# Designing an antibody Fv against a Streptomyces acyl carrier protein

The surface covered by the binder was a patch of helices and loops on an acyl carrier protein from an unclassified Streptomyces. It was largely acidic, with small hydrophobic side chains exposed among the carboxylates. The binding outcomes described here were computed from predicted structures, and neither was measured in an experiment.

Target sequence: MTAQTAIDELIGRFARNSGRGTAPTEFADSEALVADLGFDSLDLVEFLAQIEEAWGFTIPDEDFTLDTFATVGAVRTYINARI

Starting heavy and light variable domains: VH: DVQLQESGPSLVKPSQTLSLTCSVTGDSVTSNSGSWIRKFPGNRLEYMGYVYYNGRTLYNPSLKSRISITRDTSKNQYYLDLNSVTTEDTATYYCANSRFDYWGQGTLVTVSA VL: DIVLTQSPATLSVTPGNSVSLSCRASQSIGQFLHWYQQKSHESPRLLIKFASQRISGIPSRFSGSGSGTDFTLSINSVETEDFGMYFCQQNLDFPLTFGGGTKLEIK

A model of the two together, with the target as the first chain:
Amino acid sequence: MTAQTAIDELIGRFARNSGRGTAPTEFADSEALVADLGFDSLDLVEFLAQIEEAWGFTIPDEDFTLDTFATVGAVRTYINARI
Amino acid sequence: DVQLQESGPSLVKPSQTLSLTCSVTGDSVTSNSGSWIRKFPGNRLEYMGYVYYNGRTLYNPSLKSRISITRDTSKNQYYLDLNSVTTEDTATYYCANSRFDYWGQGTLVTVSA
Amino acid sequence: DIVLTQSPATLSVTPGNSVSLSCRASQSIGQFLHWYQQKSHESPRLLIKFASQRISGIPSRFSGSGSGTDFTLSINSVETEDFGMYFCQQNLDFPLTFGGGTKLEIK
Repeated sequence: MTAQTAIDELIGRFARNSGRGTAPTEFADSEALVADLGFDSLDLVEFLAQIEEAWGFTIPDEDFTLDTFATVGAVRTYINARI
Repeated sequence: DVQLQESGPSLVKPSQTLSLTCSVTGDSVTSNSGSWIRKFPGNRLEYMGYVYYNGRTLYNPSLKSRISITRDTSKNQYYLDLNSVTTEDTATYYCANSRFDYWGQGTLVTVSA
Repeated sequence: DIVLTQSPATLSVTPGNSVSLSCRASQSIGQFLHWYQQKSHESPRLLIKFASQRISGIPSRFSGSGSGTDFTLSINSVETEDFGMYFCQQNLDFPLTFGGGTKLEIK
């Protein structure tokens, strides 16, 4: 669960809308980064760049999109497939 | 107390590369990201792109094949290169931090034969 | 791209009167709408972030409201230093886009 916890902590740094604040919390896989958690476009760029730094892989330009990272579940799947 | 300042040529010929530097000074020496914005004659603003501290970039699709934004964290500078310019690239060019609460003074670049 | 339409293009006002400037988005942007002032020969200055949050140091006569697609910047009791251009900007979706601006000028 350490990788899951680190992923959730990173998501929590950017989440705005849910009333859950900035603390690491429980995020459902179905929660949308924009619609449910309040990411703006600069949040997405910073978030994806921090994923690259934290786990040491490069996100190709074609994957560097909201479609690829639409939900918490998509984020978790993407990272876990590459570590 | 953060200050940004653009520098570079004020006149560039068509088909050449426009190259600008943004120098960052003040208390926030660890600026992790920066943006370039331009203002055309007639007051239209266009966001050009963004560079983050790990070198990651995101460019306006309208400029995608012509633009390059890079940075040198040891100098607290980031750079704009716009290739193959035309007279339609004549604008005042600004650098700004990622949330736009600090802007440079702007530099007018004229593209003319 | 999300298009921001500002109206009116020019707004003439006598100092001391109040005004409202409109910004309309081509799709819902929630509260991801920001307002800037740009006076002649100056760089833009951020006034309001996230539709209604006034930036520190901005006079209280400036206020922002709205969400979704319709946003308003209000200036109560316009002062002579307020004349210039006003731009809205969205950062919900990339590329970031600006409105065409409203020129606030003396009547």

Numbering runs sequentially along each chain, not by an antibody scheme. Binder residues are labelled heavy or light. Each round mutated the reference, meaning the best design so far, and was compared with it.

## Round 1: heavy Arg56Gln and light Phe32Gln

Heavy Arg56, in CDR-H2, formed salt bridges with target Glu52 and Asp61, hydrogen-bonded to the Ile59 backbone and rested on Phe64. Light Phe32, in CDR-L1, covered target Gly38, Phe39 and Asp40. Replacing both with glutamine was predicted to weaken binding. The complex could not be modelled reliably, and losing either the charge or the ring may have been responsible.

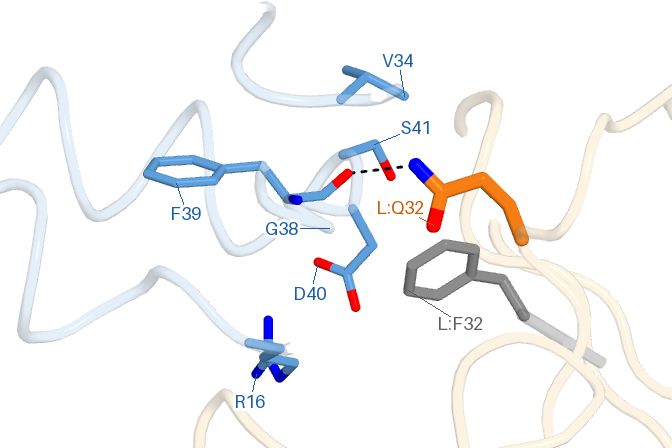
Light Phe32Gln near target Gly38, Phe39 and Asp40, with the old side chain gray, the new one orange and target residues blue. Here and below, any dashes link polar atoms that lie close in one sampled model; only those that persist from model to model count as bonds in the text.

## Round 2: heavy Leu58Ile and light Leu92Ile

Heavy Leu58 (CDR-H2) grazed target Val45, while light Leu92 (CDR-L3) brushed target Val34, Asp40 and Ser41. Predicted affinity held steady. Heavy Ile58 packed against Val45 and light Phe32 reached Val34, but light Ile92 only skimmed Ser41.

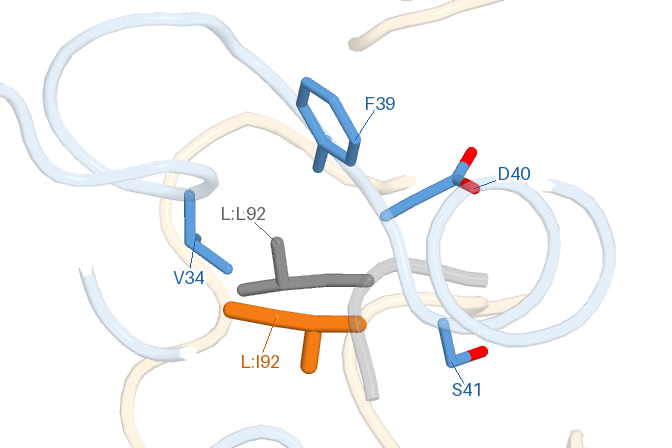
Light Leu92Ile beside target Val34, Asp40 and Ser41.

## Round 3: heavy Arg56Lys and light Phe94Ile

Lysine replaced heavy Arg56, the partner of target Glu52 and Asp61, and isoleucine replaced light Phe94 (CDR-L3), which lay just within reach of target Ser41. The variant matched the reference in silico. Heavy Lys56 kept the Glu52 bridge and Phe64 packing but lost Asp61 and Ile59, while light Ile94 settled against Ser41. Retaining a positive charge may have been enough.

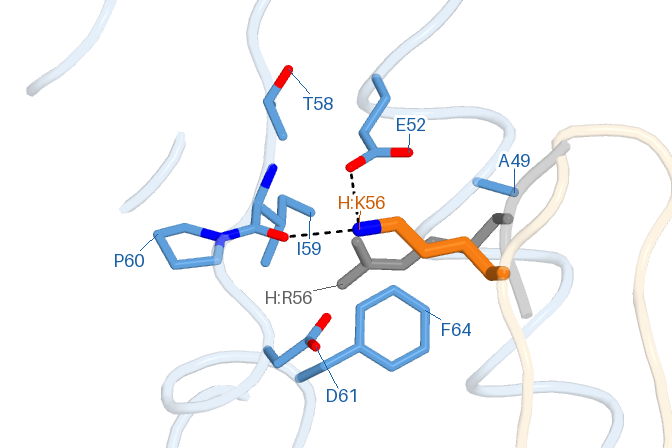
Heavy Arg56Lys among target Glu52, Ile59, Asp61 and Phe64.

## Round 4: heavy Tyr50Phe and heavy Arg56Glu

Heavy Tyr50 (CDR-H2), which lay on target Leu42 and Val45, lost its hydroxyl, and the salt-bridging heavy Arg56 had its charge reversed. This pair underperformed in silico and gave no trustworthy pose. Repulsion from target Glu52 and Asp61 was a plausible cause, though neither mutation was tested alone.

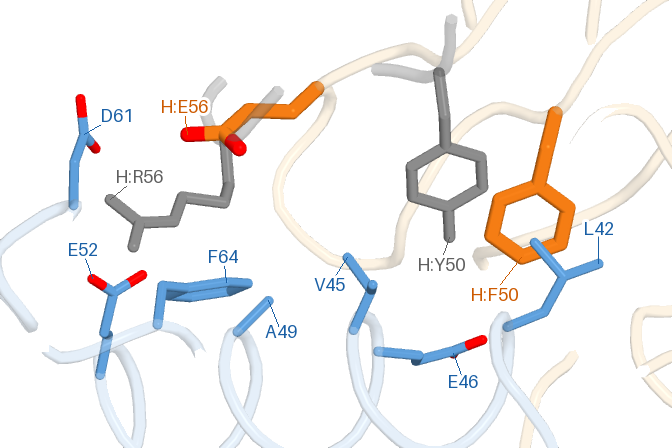
Heavy Arg56Glu and Tyr50Phe with target Leu42, Val45, Glu52 and Asp61.

## Round 5: light Gln53Glu and light Asn91Thr

Light Gln53 (CDR-L2) had no consistent partner. Light Asn91 (CDR-L3) packed against target Asp40 and hydrogen-bonded to it, while its backbone bonded to Ser41. Predicted affinity rose sharply, and the double mutant became the reference. Yet light Thr91 made the same contacts and light Glu53 still had no stable ones, so the contacts neither explained the gain nor assigned it to one mutation.

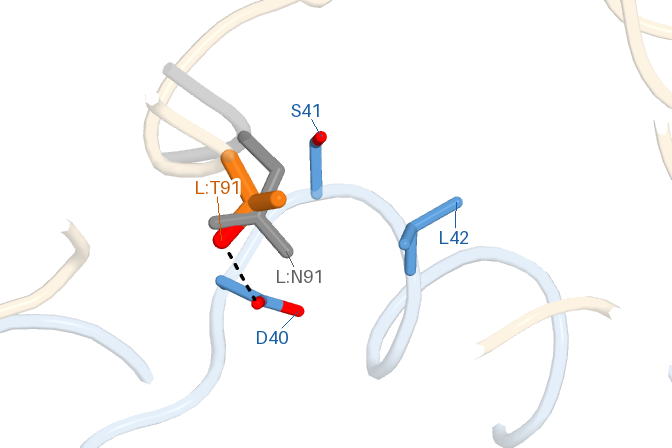
Light Asn91Thr against target Asp40, Ser41 and Leu42.

## Round 6: light Phe94Trp

Light Phe94, in marginal contact with target Ser41, was enlarged to tryptophan. Predicted binding was essentially unchanged. The backbones of light Trp94 and Leu92 gained hydrogen bonds to Ser41 while light Thr91 lost one, suggesting that the loop merely redistributed its bonds.

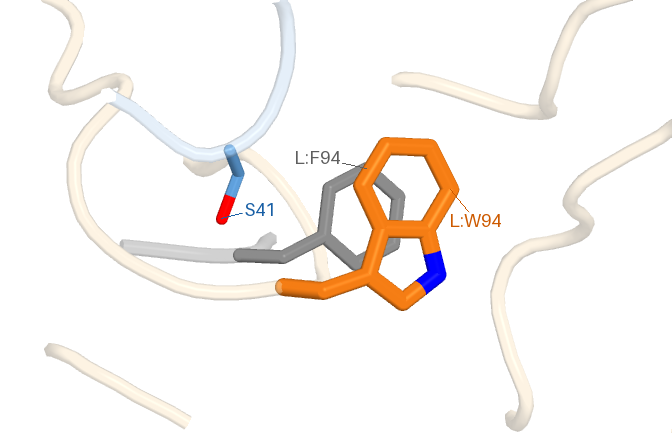
Light Phe94Trp next to target Ser41.

## Round 7: heavy Ser98Arg and light Phe50Leu

Heavy Ser98 (CDR-H3) grazed target Leu42, and light Phe50 (CDR-L2) lay against target Arg16. The two mutations were predicted to diminish binding. Heavy Arg98 formed a salt bridge with target Glu46, but light Leu50 kept little contact with Arg16. A new ion pair did not guarantee a gain, perhaps because burying charges costs hydration.

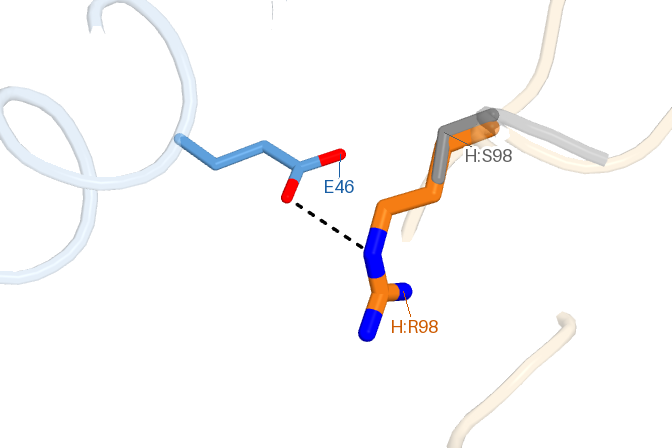
Heavy Ser98Arg with target Glu46.

## Round 8: heavy Tyr52Ser and light Asp93Gly

Heavy Tyr52 (CDR-H2) rested on target Glu46 and Ala49, and light Asp93 (CDR-L3) skimmed target Ser41. Shrinking both left predicted affinity level. Heavy Ser52 made only faint contact and light Thr91 lost a bond to Ser41, but neighbours may have compensated: heavy Ser33 bonded to target Glu46, heavy Asn54 bonded to the Ala49 backbone, and heavy Tyr53 packed against Gln50.

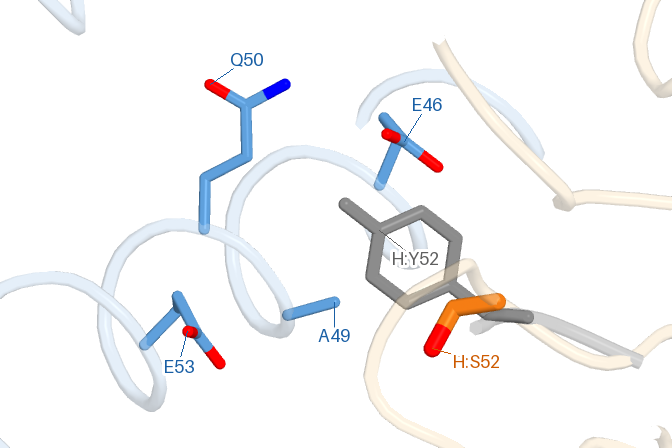
Heavy Tyr52Ser facing target Glu46 and Ala49.

## Round 9: heavy Tyr50Trp and light Phe50Leu

Heavy Tyr50 sat on target Val45, and light Phe50 on target Arg16. By the score, the variant was on a par with the reference. Heavy Trp50 covered both Val45 and Glu46, while light Leu50 again loosened from Arg16. That leucine's tolerance here cast suspicion on heavy Arg98 in round 7, unless the tryptophan masked a loss.

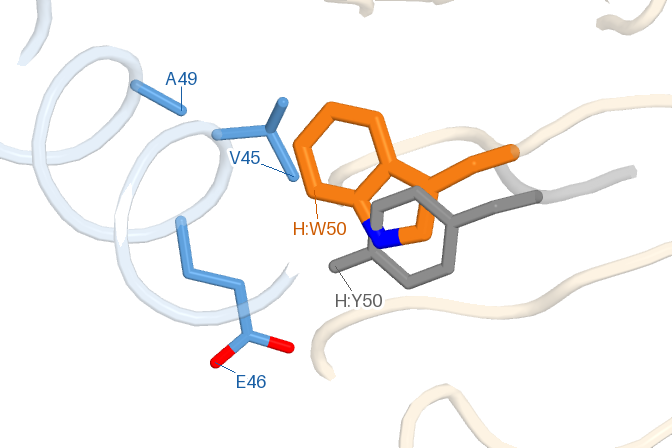
Heavy Tyr50Trp over target Val45 and Glu46.

## Round 10: heavy Tyr53Arg and light Phe50Ile

Heavy Tyr53 (CDR-H2) leaned on target Glu53, and light Phe50 on target Arg16. These mutations made no clear difference in silico. Heavy Arg53 added a salt bridge to Glu53, whereas light Ile50 lost touch with the target. The effects may have cancelled, or both may have been small.

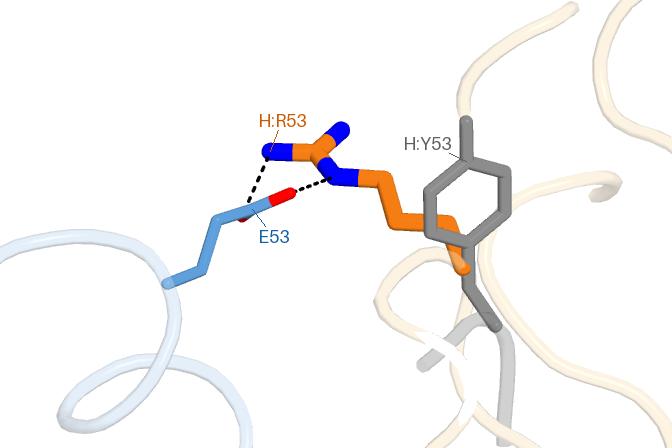
Heavy Tyr53Arg beside target Glu53.

## Round 11: heavy Tyr52Phe

Heavy Tyr52, lying across target Glu46 and Ala49, lost its hydroxyl. Predicted affinity stayed about the same. The phenylalanine still packed against Glu46, so the hydroxyl and the Ala49 contact appeared dispensable.

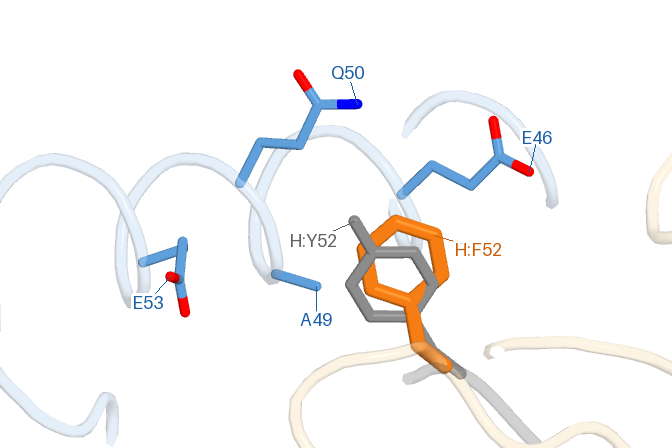
Heavy Tyr52Phe near target Glu46 and Ala49.

## Round 12: heavy Tyr50Arg and heavy Phe100Met

Heavy Tyr50 covered target Val45, and heavy Phe100 (CDR-H3) brushed target Leu42. The variant was far inferior by the score. Heavy Arg50 lay against Leu42 instead of Val45, and heavy Met100 remained in slight contact. A charge on this hydrophobic patch was probably costly, although removing the phenylalanine could also have disturbed the Fv's own packing.

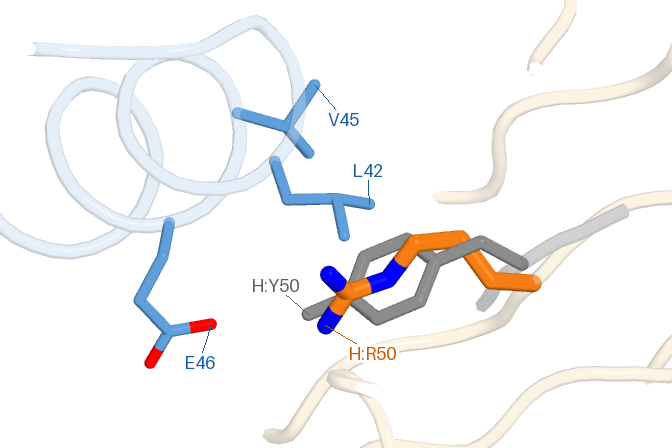
Heavy Tyr50Arg with target Leu42, Val45 and Glu46.

## Round 13: heavy Asn54Ser and heavy Leu58Phe

Heavy Asn54 (CDR-H2) hydrogen-bonded to target Glu52, and heavy Leu58 grazed target Val45. The variant tied with the reference in silico. Heavy Ser54 only brushed target Ala49 and heavy Phe58 found no lasting partner, suggesting that the lost bond had contributed little.

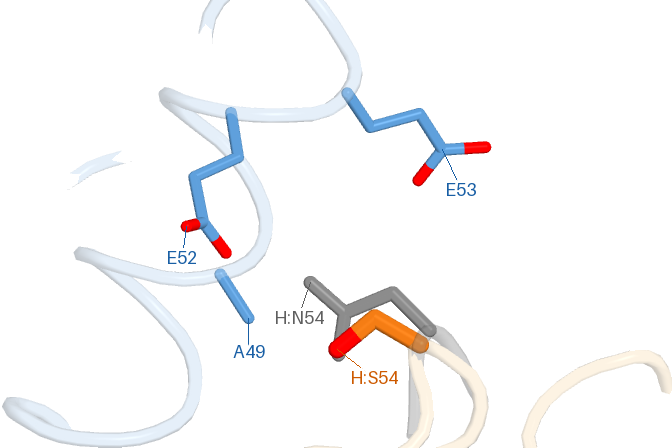
Heavy Asn54Ser near target Ala49 and Glu52.

## Round 14: heavy Arg99Asn and light Thr91Asn

Heavy Arg99 (CDR-H3) bridged target Asp40 and Asp43 and packed against Leu42, despite the like charge of Arg16 nearby. Light Thr91, bonded to target Asp40 and Ser41, reverted to asparagine. Predicted affinity fell steeply. Heavy Asn99 made no persistent contact, while light Asn91 kept the threonine's contacts. Losing both salt bridges was a likely cause, but the reversion also undid part of round 5.

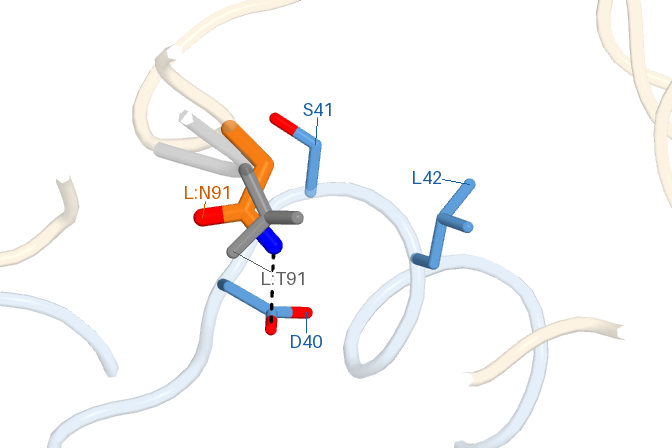
Light Thr91Asn against target Asp40, Ser41 and Leu42.

## Round 15: heavy Tyr52His and light Gly30Tyr

Heavy Tyr52 rested on target Glu46 and Ala49, while light Gly30 (CDR-L1) had no regular partner. The pair was predicted to strengthen binding and was carried forward. Heavy His52 kept its packing and added a hydrogen bond to Glu46. Light Tyr30 covered target Val34 and Ala35, and light Phe32 also reached Val34. Either the new bond or the added hydrophobic burial could have accounted for the gain.

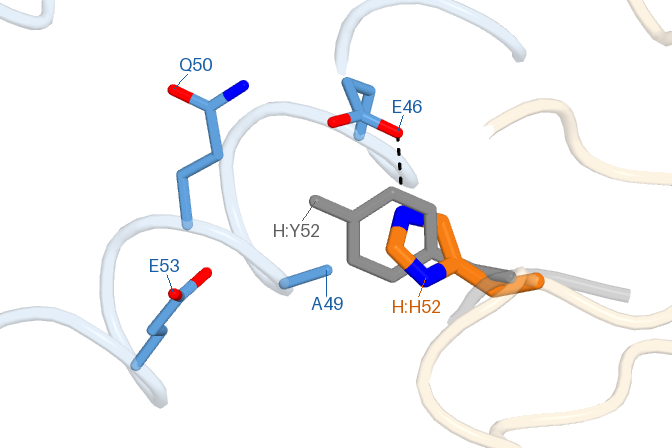
Heavy Tyr52His facing target Glu46 and Ala49.

## Round 16: light Thr91Ser

Light Thr91 bonded to target Asp40 and Ser41 and by now also packed against Leu42. Removing its methyl group left predicted binding much as it was. Serine lost the Leu42 contact but kept every hydrogen bond, so a small hydroxyl side chain seemed sufficient.

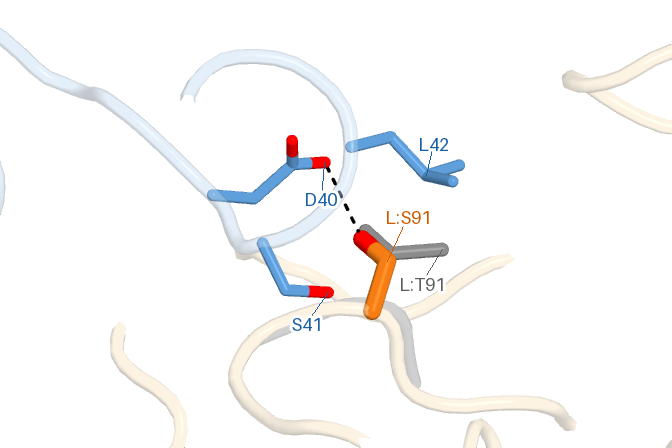
Light Thr91Ser beside target Asp40, Ser41 and Leu42.

## Round 17: heavy Asn54Ser

In this reference, heavy Asn54 only skimmed target Ala49 and Glu52. Serine performed comparably in silico. It retained a faint contact with Ala49, consistent with a peripheral position.

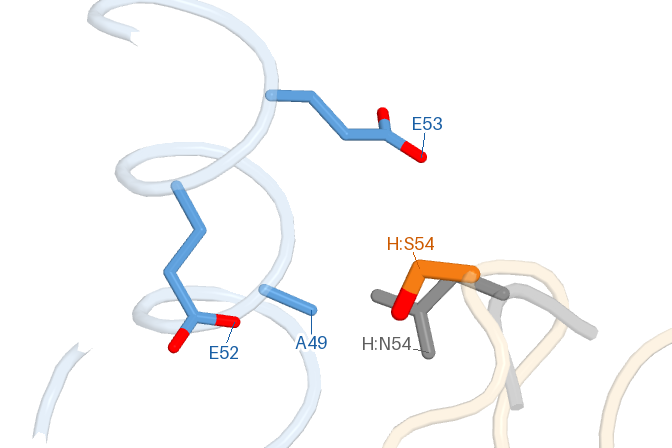
Heavy Asn54Ser with target Ala49 and Glu52.

## Round 18: heavy Leu58Trp

Heavy Leu58, at the edge of target Val45, became tryptophan. This mutant outperformed the reference in silico and replaced it. The tryptophan made no stable contact with the target, so the contacts left the gain unexplained. It may have supported neighbouring binder residues, though phenylalanine had brought no such gain in round 13.

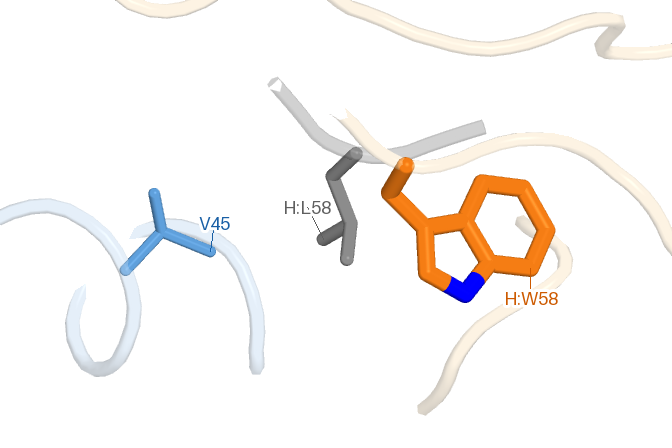
Heavy Leu58Trp near target Val45.

## The final design

The best design carried heavy Tyr52His and Leu58Trp with light Gly30Tyr, Gln53Glu and Asn91Thr. It was far superior to the start by the score, and its interface was modelled with confidence.

Final sequences: VH: DVQLQESGPSLVKPSQTLSLTCSVTGDSVTSNSGSWIRKFPGNRLEYMGYVHYNGRTWYNPSLKSRISITRDTSKNQYYLDLNSVTTEDTATYYCANSRFDYWGQGTLVTVSA VL: DIVLTQSPATLSVTPGNSVSLSCRASQSIYQFLHWYQQKSHESPRLLIKFASERISGIPSRFSGSGSGTDFTLSINSVETEDFGMYFCQQTLDFPLTFGGGTKLEIK

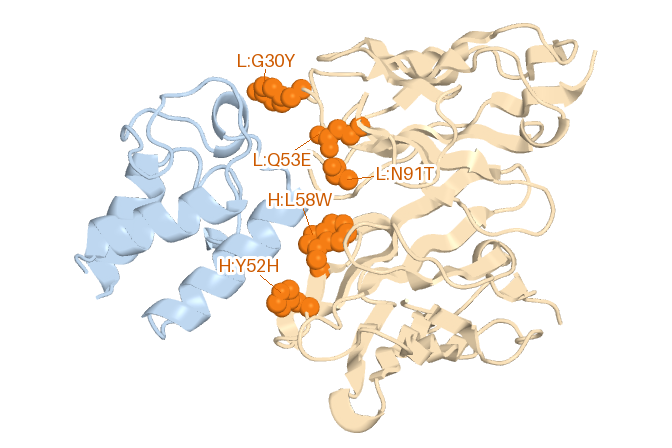
The whole final complex, with the target pale blue, the binder pale orange and side chains that differ from the start as orange spheres.

## What this target wants from a binder

The predictions favored positive charge at two acidic sites: heavy Arg99 against target Asp40 and Asp43, and heavy Arg56 against target Glu52 and Asp61, where lysine was tolerated. They favored tyrosine or tryptophan at heavy position 50 over target Val45, and a small hydroxyl side chain at light position 91, bonding to target Asp40 while its backbone held Ser41.

Around this core, the preferred design placed light Tyr30 and Phe32 over the target's Val34 to Asp40 stretch and heavy His52 against target Glu46. It also carried heavy Trp58 and light Glu53, neither in steady contact with the target. Heavy position 54 and light position 94 tolerated substitution.

The predictions disfavored variants that removed the positive charge at heavy position 56 or 99, or put arginine at heavy position 50 or 98, although each such mutation was tested with another. Even on this acidic surface, added positive charge brought no predicted gain, and the hydrophobic patch at target Leu42 and Val45 appeared best covered by aromatic rings.